# What a GFA-domain surface asks of a minibinder

What are we trying to hold? The target is a CENP-V/GFA domain-containing protein from Aspergillus, and the sequence here may be one domain of it. The binder is a minibinder: a small helical protein with a flexible N-terminal loop.

Target sequence: MPLSGHCLCKAVTYTVDVDAPLIVGYDHCDDCQRQSGSTYSLVAVVPKDKLTVKGPIKKWSGTGSSGHAVHRLFCSDCGSPIAHDPDAAPEIIALKAGTFDTEIKKNLKPDTEIWTVSKLPFCQEHLEKPFKNMPE

Starting binder sequence: GYFNLRYFNEAPARRVLRRFARELGLPLTESDVRVLLAVLRFLAYSGDADAPPDPDADPDELKNQYEELFPIIMKNYGREVRRRLRRRRRRR

Predicted structure:
């Protein structure tokens, strides 16, 4: 069954023509904290060519830790973060998993945890084998 | 413990991927391979070819981390490959 989701105001919708994400992860990087306005973001990585987005999507681009651009997609009407799209890995896109339809997101099984070097000290690590990542 | 993919090394990753694909009987296209390698780059953020070698990197640990991650990734993506093959039979 394809995946689907929407922004807070429902003006942006998307589908992904896959049965499941490639990985589901806790992303503690500083940029993800800022984009989400939260202690971390939960991301679902999918093949970019399987994603279809409709509605008033807008993007803002910055430079990621790799030195390559990272494009951050959001609803221009309500501001909901939808995804980040790293040029360092152009074949995939990281959806903000909180925007999946409720029945989909409640059944996700996170299997990775990244950027724990930037994890806020009052957050617990969720998985036994997190990725510390750059910078050291 | 934690995963440490500080330096993504494409050649060893391709070898492990090809081995798992063969063991699982999954006919991966080059596009499939690129998607799977992109997941590792996403996890590592260390695909910069000009980065100096990590002097603390253990080659056996790096290989073990790939071997631990690829079954997870291949399980999810293998389902998509099999779904695509079923769709191709319906169109022939």
């Amino acid at each position: 069954m394809p995946l689907s989701g929407h922004c807070l105001c429902k003006a942006v919708t998307y589908t992904v023509d896959v049965d499941a994400p490639l990985i589901v992860g806790y992303d503690h990087c500083d940029d993800c904290q800022r984009q989400s306005g939260s202690t971390y973001s939960l991301v679902a990585v999918v093949p970019k060519d399987k994603l279809t987005v409709k509605g008033p999507i807008k993007k803002w681009s910055g430079t990621g830790s790799s030195g390559h651009a990272v494009h951050r997609l959001f609803c221009s009407d309500c501001g909901s973060p939808i995804a980040h799209d790293p040029d360092a890995a152009p074949e995939i896109i990281a959806l903000k998993a909180g925007t999946f339809d409720t029945e989909i997101k409640k059944n996700l099984k996170p299997d990775t945890e990244i950027w724990t070097v930037s994890k806020l000290p009052f957050c617990q690590e969720h998985l036994e084998k997190p990725f510390k990542n750059m910078p050291e | 413990g934690y995963f440490n993919l500080r330096y993504f090394n494409e050649a060893p990753a391709r070898r492990v991927l090809r081995r798992f694909a063969r063991e699982l009987g999954l006919p991966l296209t080059e596009s499939d391979v690129r998607v799977l390698l992109a997941v590792l780059r996403f996890l590592a953020y260390s695909g910069d070819a000009d980065a100096p070698p990590d002097p603390d990197a253990d080659p056996d640990e790096l290989k073990n981390q790939y071997e631990e991650l690829f079954p997870i990734i291949m399980k999810n993506y293998g389902r998509e490959v099999r779904r695509r093959l079923r769709r191709r039979r319906r169109r022939r």

Where does the binder sit? The heart of the target's site is a greasy patch on its strands, with Leu22, Ile23, Val45, Ile92, Ala94 and Ile114. Acidic residues ring it, among them Asp17, Asp19, Asp30, Asp31 and Glu91, and a C-terminal stretch around Phe131 runs along one side. In the starting design, the binder's helix 2 lies over the greasy patch, with Phe42 at its center. Helix 3 points Arg83 and Arg87 at the target's Asp17, and the N-terminal loop follows the target from Lys129 to Lys132.

Every structure and every binding effect described here is computed, plausible perhaps, but not measured.

## Arg6→Gln + Ser46→Asp

What happens when one loop loses a positive charge and another gains a negative one? The modelled interface neither improves nor deteriorates, so the running best stays as it is. Arg6 only grazes the target's Glu136, and Gln6 has no lasting contact. Ser46 brushes Met134, while Asp46 lies against Trp115 but close to the like-charged Asp27. As the pose shifts, binder Arg41 gains a salt bridge with Glu91 and binder Glu68 loses one with Lys129. These charge gains and losses may roughly cancel.

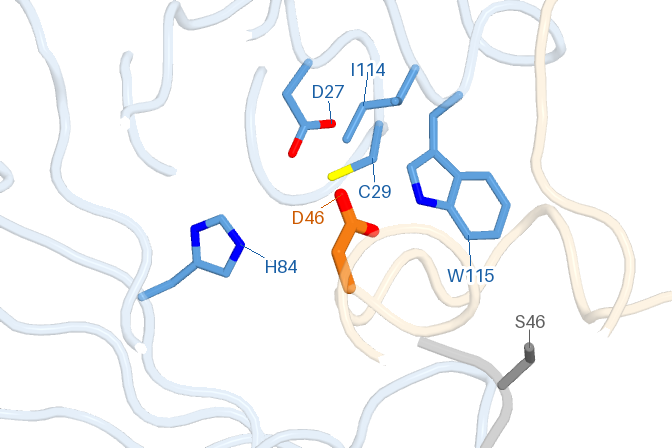
Ser46→Asp, with the old side chain in gray, the new one in orange and target residues Asp27, Trp115 and Ile114 among those in blue; the old binder is laid onto the new pose. Each close-up shows one of several predicted models, with close polar atoms joined by dashes; the text goes by what most predictions agree on, which may be fewer bonds.

## Leu69→Tyr

Can a ring replace a greasy chain on helix 3? In silico this variant performs on a par with the running best, which is kept. Leu69 rests against the target's Phe131, and so does Tyr69. Both side chains are large and largely nonpolar, which probably makes them interchangeable beside an aromatic neighbor. The pose does shift, and Val39 on helix 2 gives up its contact with Ile23, at no clear predicted cost.

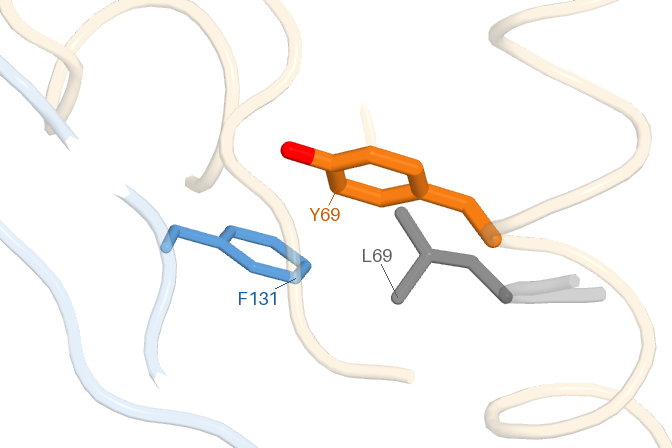
Leu69→Tyr beside the target's Phe131.

## Gly1→Glu + Ile73→Leu

Does it matter if the first residue gains a charge while helix 3 trades one greasy residue for another? The prediction is essentially unchanged, and neither swap is carried forward. Gly1 skims the target's Glu128 and Lys129, and Glu1 does the same while also reaching Pro130. With one like and one opposite charge nearby, Glu1 may gain little overall. Residue 73 touches Leu22 and Ile23 only lightly in either form. A new salt bridge from binder Arg41 to Glu91 brings no visible benefit.

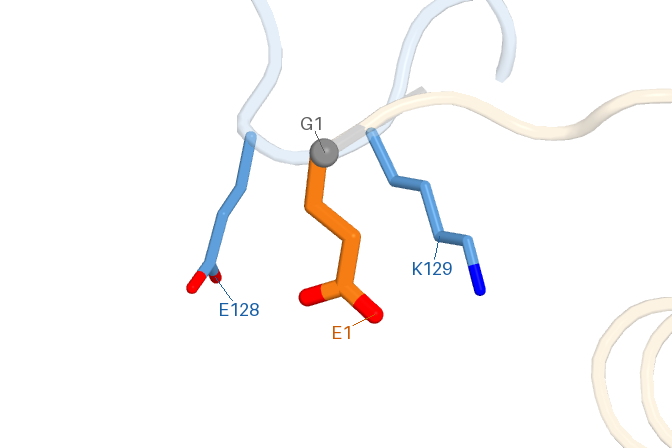
Gly1→Glu near the target's Glu128 and Lys129.

## Val39→Tyr + Arg83→Lys

What if helix 2 takes a bulky ring over the greasy patch, while helix 3 exchanges one positive residue for another? This pair is predicted to destabilize the complex, and the running best is retained. Val39 nestles against the target's Leu22 and Ile23, whereas Tyr39 meets Ile23 and Val45. Arg83 has salt bridges with Asp17 and Asp19 and a side-chain hydrogen bond to the backbone of Asp17; Lys83 keeps only the salt bridge with Asp19. Leu43 also loses Ile23. The thinner set of charged contacts may contribute, but the two swaps can't be separated.

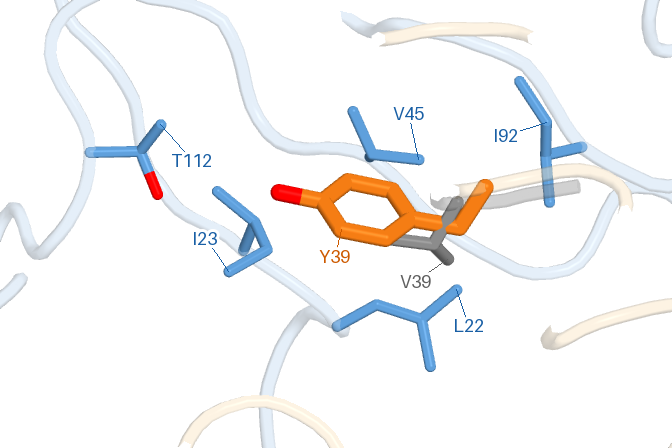
Val39→Tyr among target residues Leu22, Ile23, Val45, Ile92 and Thr112.

## Tyr45→Ser + Glu80→Asn

Can the end of helix 2 do without its ring, and helix 3 without an acid? Computed binding holds steady, and the running best remains in place. Tyr45 has only passing contact with the target's Ser65, Trp115 and Asn133, and Ser45 has none that lasts. Asn80 still lies against Val18, as Glu80 does, and its side chain adds a hydrogen bond to the backbone of Asp19. An uncharged polar group plausibly suits this acidic corner, which could offset what is lost elsewhere, including Val39's contact with Ile23.

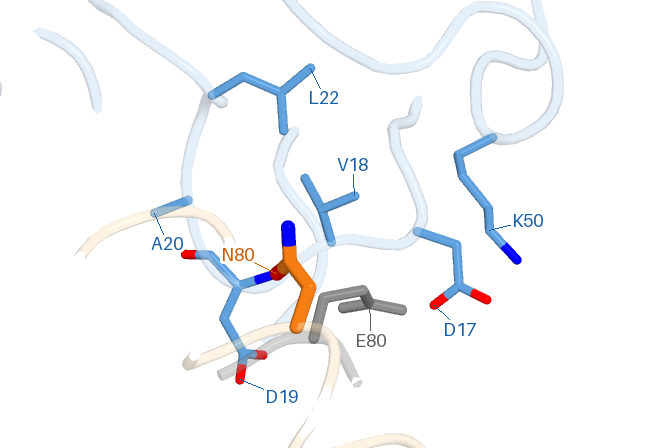
Glu80→Asn near target residues Asp17, Val18, Asp19, Ala20, Leu22 and Lys50.

## Val39→Lys + Ser46→Glu

How does the greasy patch take to a lysine, with a glutamate added in the nearby loop? The pair is computed to be strongly unfavorable, and neither swap is kept. The model finds no placement reliable enough for new contacts to be read. What is known is the starting point: Val39 sits against the target's Leu22 and Ile23, and Ser46 just meets Met134. A charged lysine is a poor match for those nonpolar neighbors, which is a likely part of the trouble, though Glu46 is not cleared.

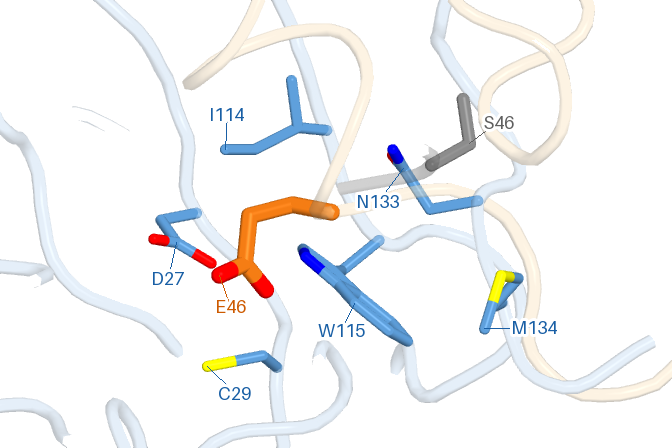
Ser46→Glu, the variant laid onto the earlier design's pose, near target residues Asp27, Cys29, Ile114, Trp115, Asn133 and Met134.

## Gly1→Ser + Tyr2→Asn

How much does the binder lose if the tip of its N-terminal loop becomes small and polar? Nothing noticeable, according to the prediction: the variant matches the running best without displacing it. Yet contacts do vanish. Tyr2 lies against the target's Pro130 and Lys132, while Asn2 has no steady partner, and the light touch of Gly1 on Glu128 and Lys129 also goes. Perhaps this tip contributes little in the present pose.

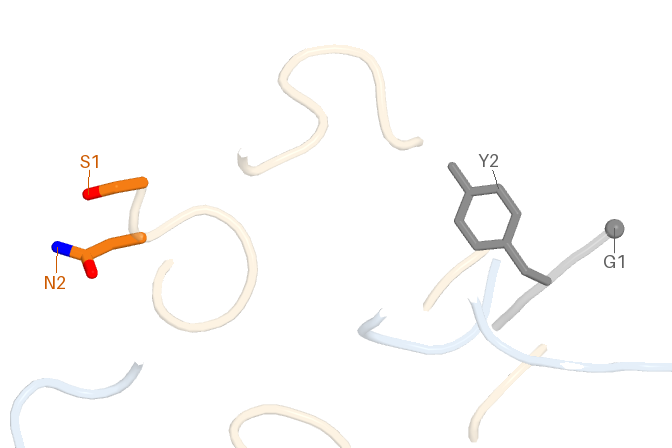
Tyr2→Asn and Gly1→Ser, with the old binder laid onto the new pose; no target residue is close enough to be drawn.

## Phe3→Tyr

What does one added hydroxyl do to the ring at position 3 of the loop? The modelled interface stays level, and Phe3 is retained. Tyr3 still covers the target's Phe131 but gives up Lys129 and the backbone pairing that Phe3 has with Pro130. The pose moves, and Val39 and Leu43 both part from Ile23. That reads like a list of losses, so the contacts don't explain why the outcome holds.

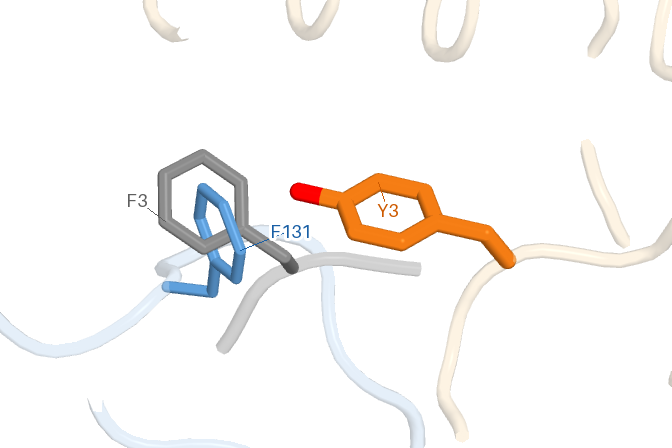
Phe3→Tyr beside the target's Phe131, with the old binder laid onto the new pose.

## Asp48→Ser

What if an acid in the loop after helix 2 becomes a small neutral residue? The variant outperforms the running best in silico and replaces it, so Ser48 is carried forward. Asp48 has no lasting contact, while Ser48 settles against the target's Asp31. Removing a negative charge near the acidic pair Asp30 and Asp31 probably eases repulsion. The N-terminal loop gains too: Phe3 pairs backbone to backbone with Lys132, and the Asn4 side chain forms hydrogen bonds to the backbones of Asn133 and Met134.

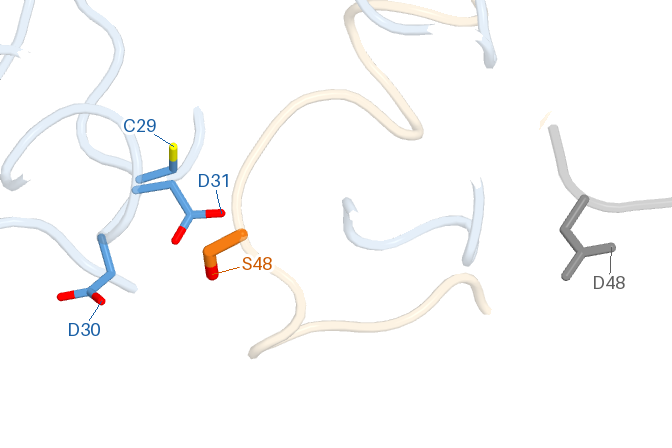
Asp48→Ser near the target's Cys29, Asp30 and Asp31, with the old binder laid onto the new pose.

## Phe3→Leu + Tyr77→Asp

Can the loop give up its ring while helix 3 swaps a ring for an acid? The modelled interface deteriorates sharply, and the running best stands. Leu3 still reaches the target's Lys129 and Phe131 and keeps its backbone pairing with Pro130, but loses the one with Lys132. Tyr77 rests on Leu22; Asp77 scarcely meets it. Asn4 also loses its hydrogen bonds to Asn133, Met134 and Glu136. A charged side chain beside a leucine is a plausible culprit, but the pair doesn't prove it.

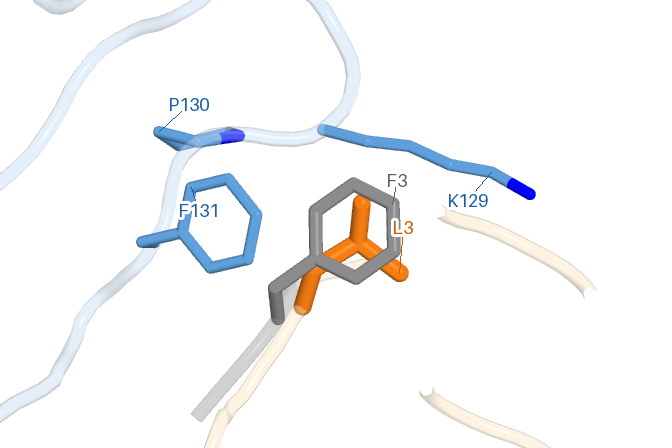
Phe3→Leu near the target's Lys129, Pro130 and Phe131.

## Ser48→Val + Ala49→Leu

Would the loop after helix 2 do better with greasier residues? The prediction is heavily unfavorable, and Ser48 and Ala49 both stay. Val48 leaves the target's Asp31 for Met134. Ala49 lightly touches Thr63, Gly64 and Ser65, while Leu49 makes only slight contact with Ser65 and Trp115. The pose shifts, costing Tyr2 its hold on Pro130 and Lys132 and Phe3 its contact with Lys129. Nonpolar bulk may simply sit badly in this polar, acidic neighborhood, though the blame can't be divided between the two.

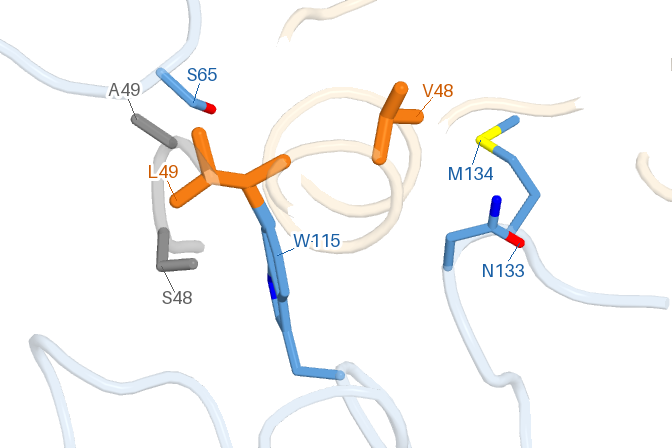
Ser48→Val and Ala49→Leu near the target's Ser65, Trp115, Asn133 and Met134, with the old binder laid onto the new pose.

## Asn4→Lys + Leu5→Val

What do two neighbors in the N-terminal loop contribute when both change? Enough that the complex is predicted to be destabilized without them, so the running best is unchanged. The Asn4 side chain has hydrogen bonds to the backbones of Asn133 and Met134 and to Glu136; Lys4 keeps none. Leu5 covers the target's Phe131 and offers its backbone to Asn133, whereas Val5 has no steady contact. Phe3 also comes away from Phe131. The shorter valine may reach less far, but the effect belongs to the pair.

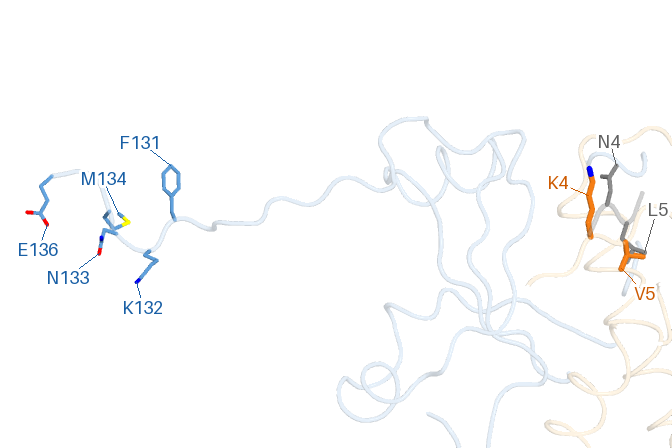
Asn4→Lys and Leu5→Val near the target's Phe131, Lys132, Asn133, Met134 and Glu136.

## Arg34→Ala + Leu43→Ile

What follows when helix 2 sheds a long charged side chain and reshapes a greasy one? The modelled interface improves, and Ala34 and Ile43 join the running best. Ala34 still lies against Glu91, as Arg34 does. Leu43 contacts the target's Ile23 and Phe131, with a backbone hydrogen bond to Asn133; Ile43 contacts Ile114, with a backbone hydrogen bond to Trp115. The N-terminal loop moves as well. Gly1 and Phe3 now pair backbone to backbone with Glu113, while Tyr2 leaves Pro130 and Lys132. The new pairing probably helps, but neither swap can claim the gain alone.

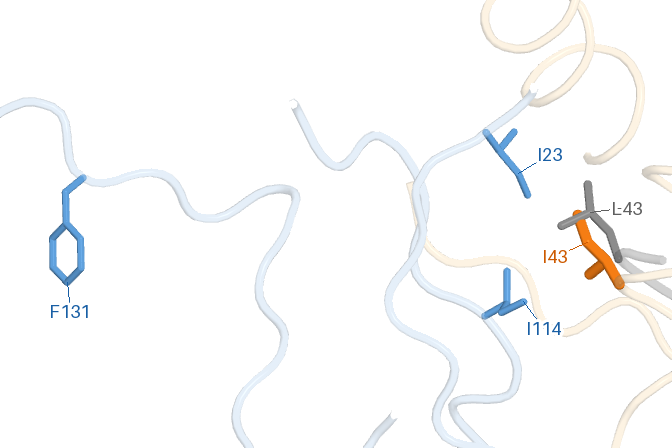
Leu43→Ile near the target's Ile23, Ile114 and Phe131.

## Ile43→Met

If a greasy residue works at position 43, will a longer, more flexible one do? It underperforms in silico, and Ile43 is kept. Met43 turns to the target's Ile23, giving up Ile114 and the backbone hydrogen bond to Trp115. Phe3 loses its backbone pairing with Glu113, and a new salt bridge between binder Arg87 and Asp17 doesn't make up for it. Since this swap stands alone, it suggests that shape matters here as well as greasiness, with compact isoleucine the better fit.

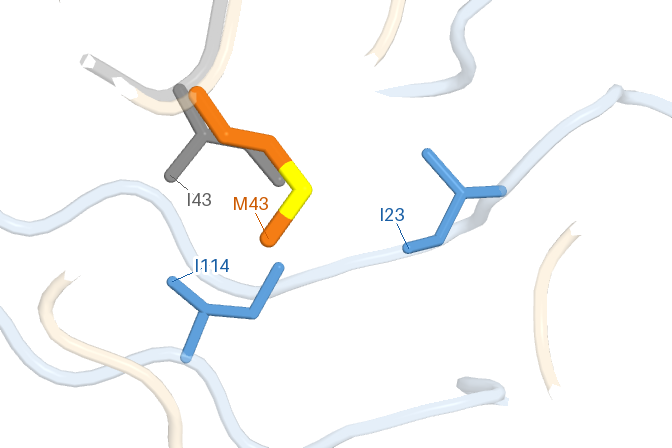
Ile43→Met near the target's Ile23 and Ile114.

## Tyr2→Val + Ala51→Ile

Can the loop tip trade its ring for a small greasy residue while the loop before helix 3 gains bulk? The pair is computed to be favorable, and both swaps are carried forward. Tyr2 touches the target's Glu113, Glu125 and Leu127, with a side-chain hydrogen bond to the backbone of Leu127. Val2 leaves Glu125 but reaches Glu128 and Lys129, and pairs backbone to backbone with Glu128. Ala51 meets Trp115 alone; Ile51 also covers Val117. Extra nonpolar contact is a likely contributor, although the two effects remain entangled.

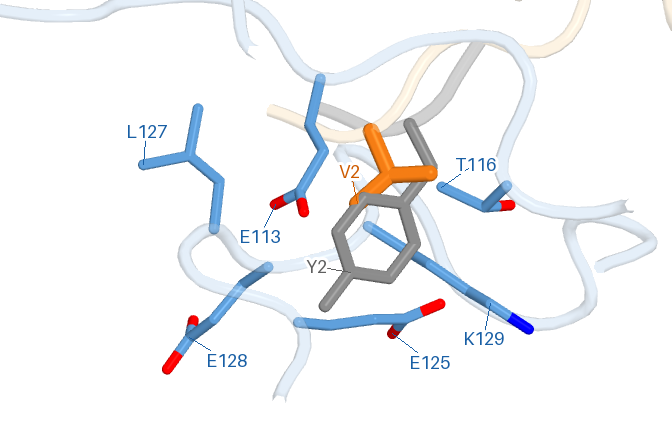
Tyr2→Val near target residues Glu113, Thr116, Glu125, Leu127, Glu128 and Lys129.

## Asn4→Gly + Arg18→Glu

What if residue 4 loses its side chain altogether, while helix 1 reverses a charge? The complex is predicted to be strongly destabilized, and the running best holds. The Asn4 side chain now has hydrogen bonds to the backbones of Trp115 and Thr116 and to the Thr116 side chain; Gly4 has none. Gly1 also loses its backbone pairing with Asp111 and Glu113. Residue 18 has no steady target contact in either form, so the loss of Asn4's polar group looks the likelier cause, though not a proven one.

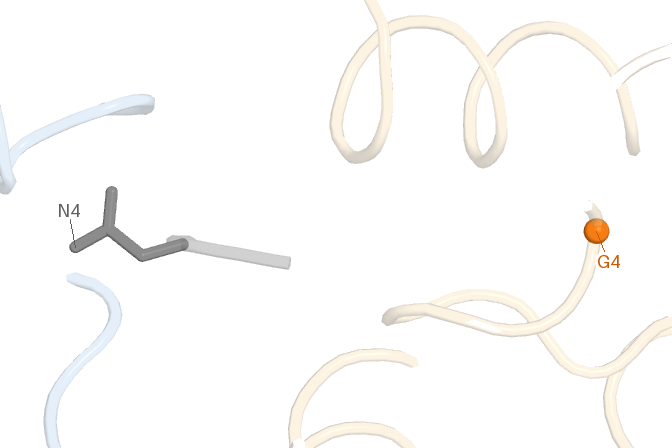
Asn4→Gly, with the old binder laid onto the new pose; no target residue is close enough to be drawn.

## Ser46→Thr + Ala49→Pro

Will the loop after helix 2 accept slightly larger, stiffer residues? It does, with no meaningful change in the prediction, and the running best is left alone. Thr46 keeps Ser46's contact with the target's Pro86 and adds Val70. Pro49 sits more firmly against Thr63 and Gly64 than Ala49 does, and Tyr45 gains a backbone pairing with Ser66. Against that, Ile43 loses Ile23, which may balance the small gains.

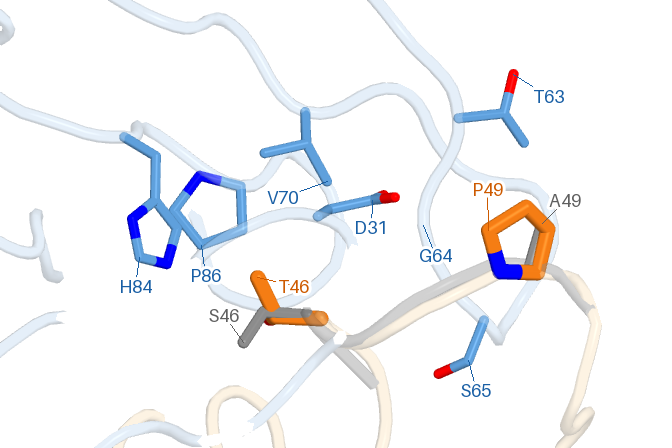
Ser46→Thr and Ala49→Pro near target residues Asp31, Thr63, Gly64, Ser65, Val70, His84 and Pro86.

## Asn4→Gly + Ala49→Pro

And if that proline is paired with a glycine at position 4? The modelled interface deteriorates greatly, and neither swap is adopted. Pro49 still touches the target's Gly64. Gly4, however, lacks all of Asn4's hydrogen bonds to Trp115 and Thr116, Gly1 loses its pairing with Asp111 and Glu113, and Val2 leaves Leu127. Because Pro49 is tolerated beside Thr46, the evidence again leans toward the missing Asn4 side chain.

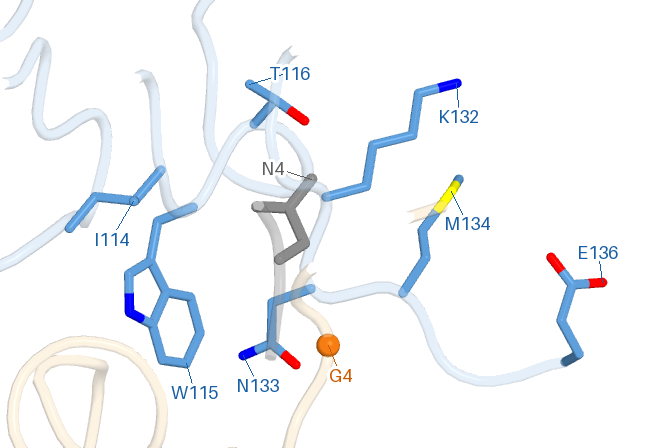
Asn4→Gly near target residues Ile114, Trp115, Thr116, Lys132, Asn133, Met134 and Glu136.

## The design that stands

Which design comes out on top? It is the variant that brings in Val2 and Ile51, on top of Ala34, Ile43 and Ser48. It is predicted to be far better than the starting design.

Final binder sequence: GVFNLRYFNEAPARRVLRRFARELGLPLTESDVAVLLAVLRFIAYSGSADIPPDPDADPDELKNQYEELFPIIMKNYGREVRRRLRRRRRRR

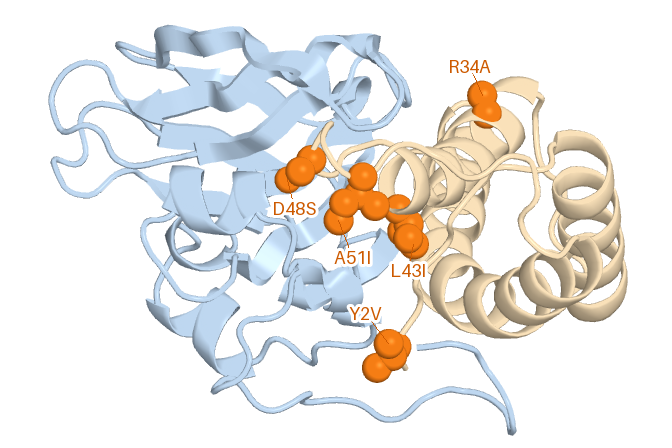
The whole final complex, with the target in pale blue, the binder in pale orange and the side chains that differ from the start as orange spheres.

## What this target wants from a binder

So what do the predictions favor? Over the strand patch, they favor compact greasy residues on helix 2. Ile43 outperforms methionine in a direct comparison. Val39 is best left alone: tyrosine and lysine both appear in losing pairs, though neither was tried by itself. Phe42 fills the center of the patch throughout, but remains untested.

In the N-terminal loop, position 4 calls for asparagine, whose side chain can hydrogen-bond to the target's backbone. Every variant that removes it does worse, always with a second swap present. Around it, Val2 and backbone pairing with Glu113 and Glu128 accompany the better predictions. Position 3 accepts tyrosine as well as phenylalanine.

Near Asp30 and Asp31, a small, neutral, polar Ser48 beats an acid, and greasy bulk at 48 and 49 together is best avoided. Ile51 appears to suit the nonpolar surface of Trp115 and Val117, though it arrived together with Val2.

On helix 3, it seems sensible to keep Arg83 and Arg87 facing Asp17 and Asp19, and Tyr77 against Leu22. Position 69 is more forgiving.

One caution remains: a new salt bridge is not a promise. The one between binder Arg41 and Glu91 appears in variants that merely hold level and in one that does worse. For this surface, the predictions reward fit and well-placed polar groups more reliably than added charge.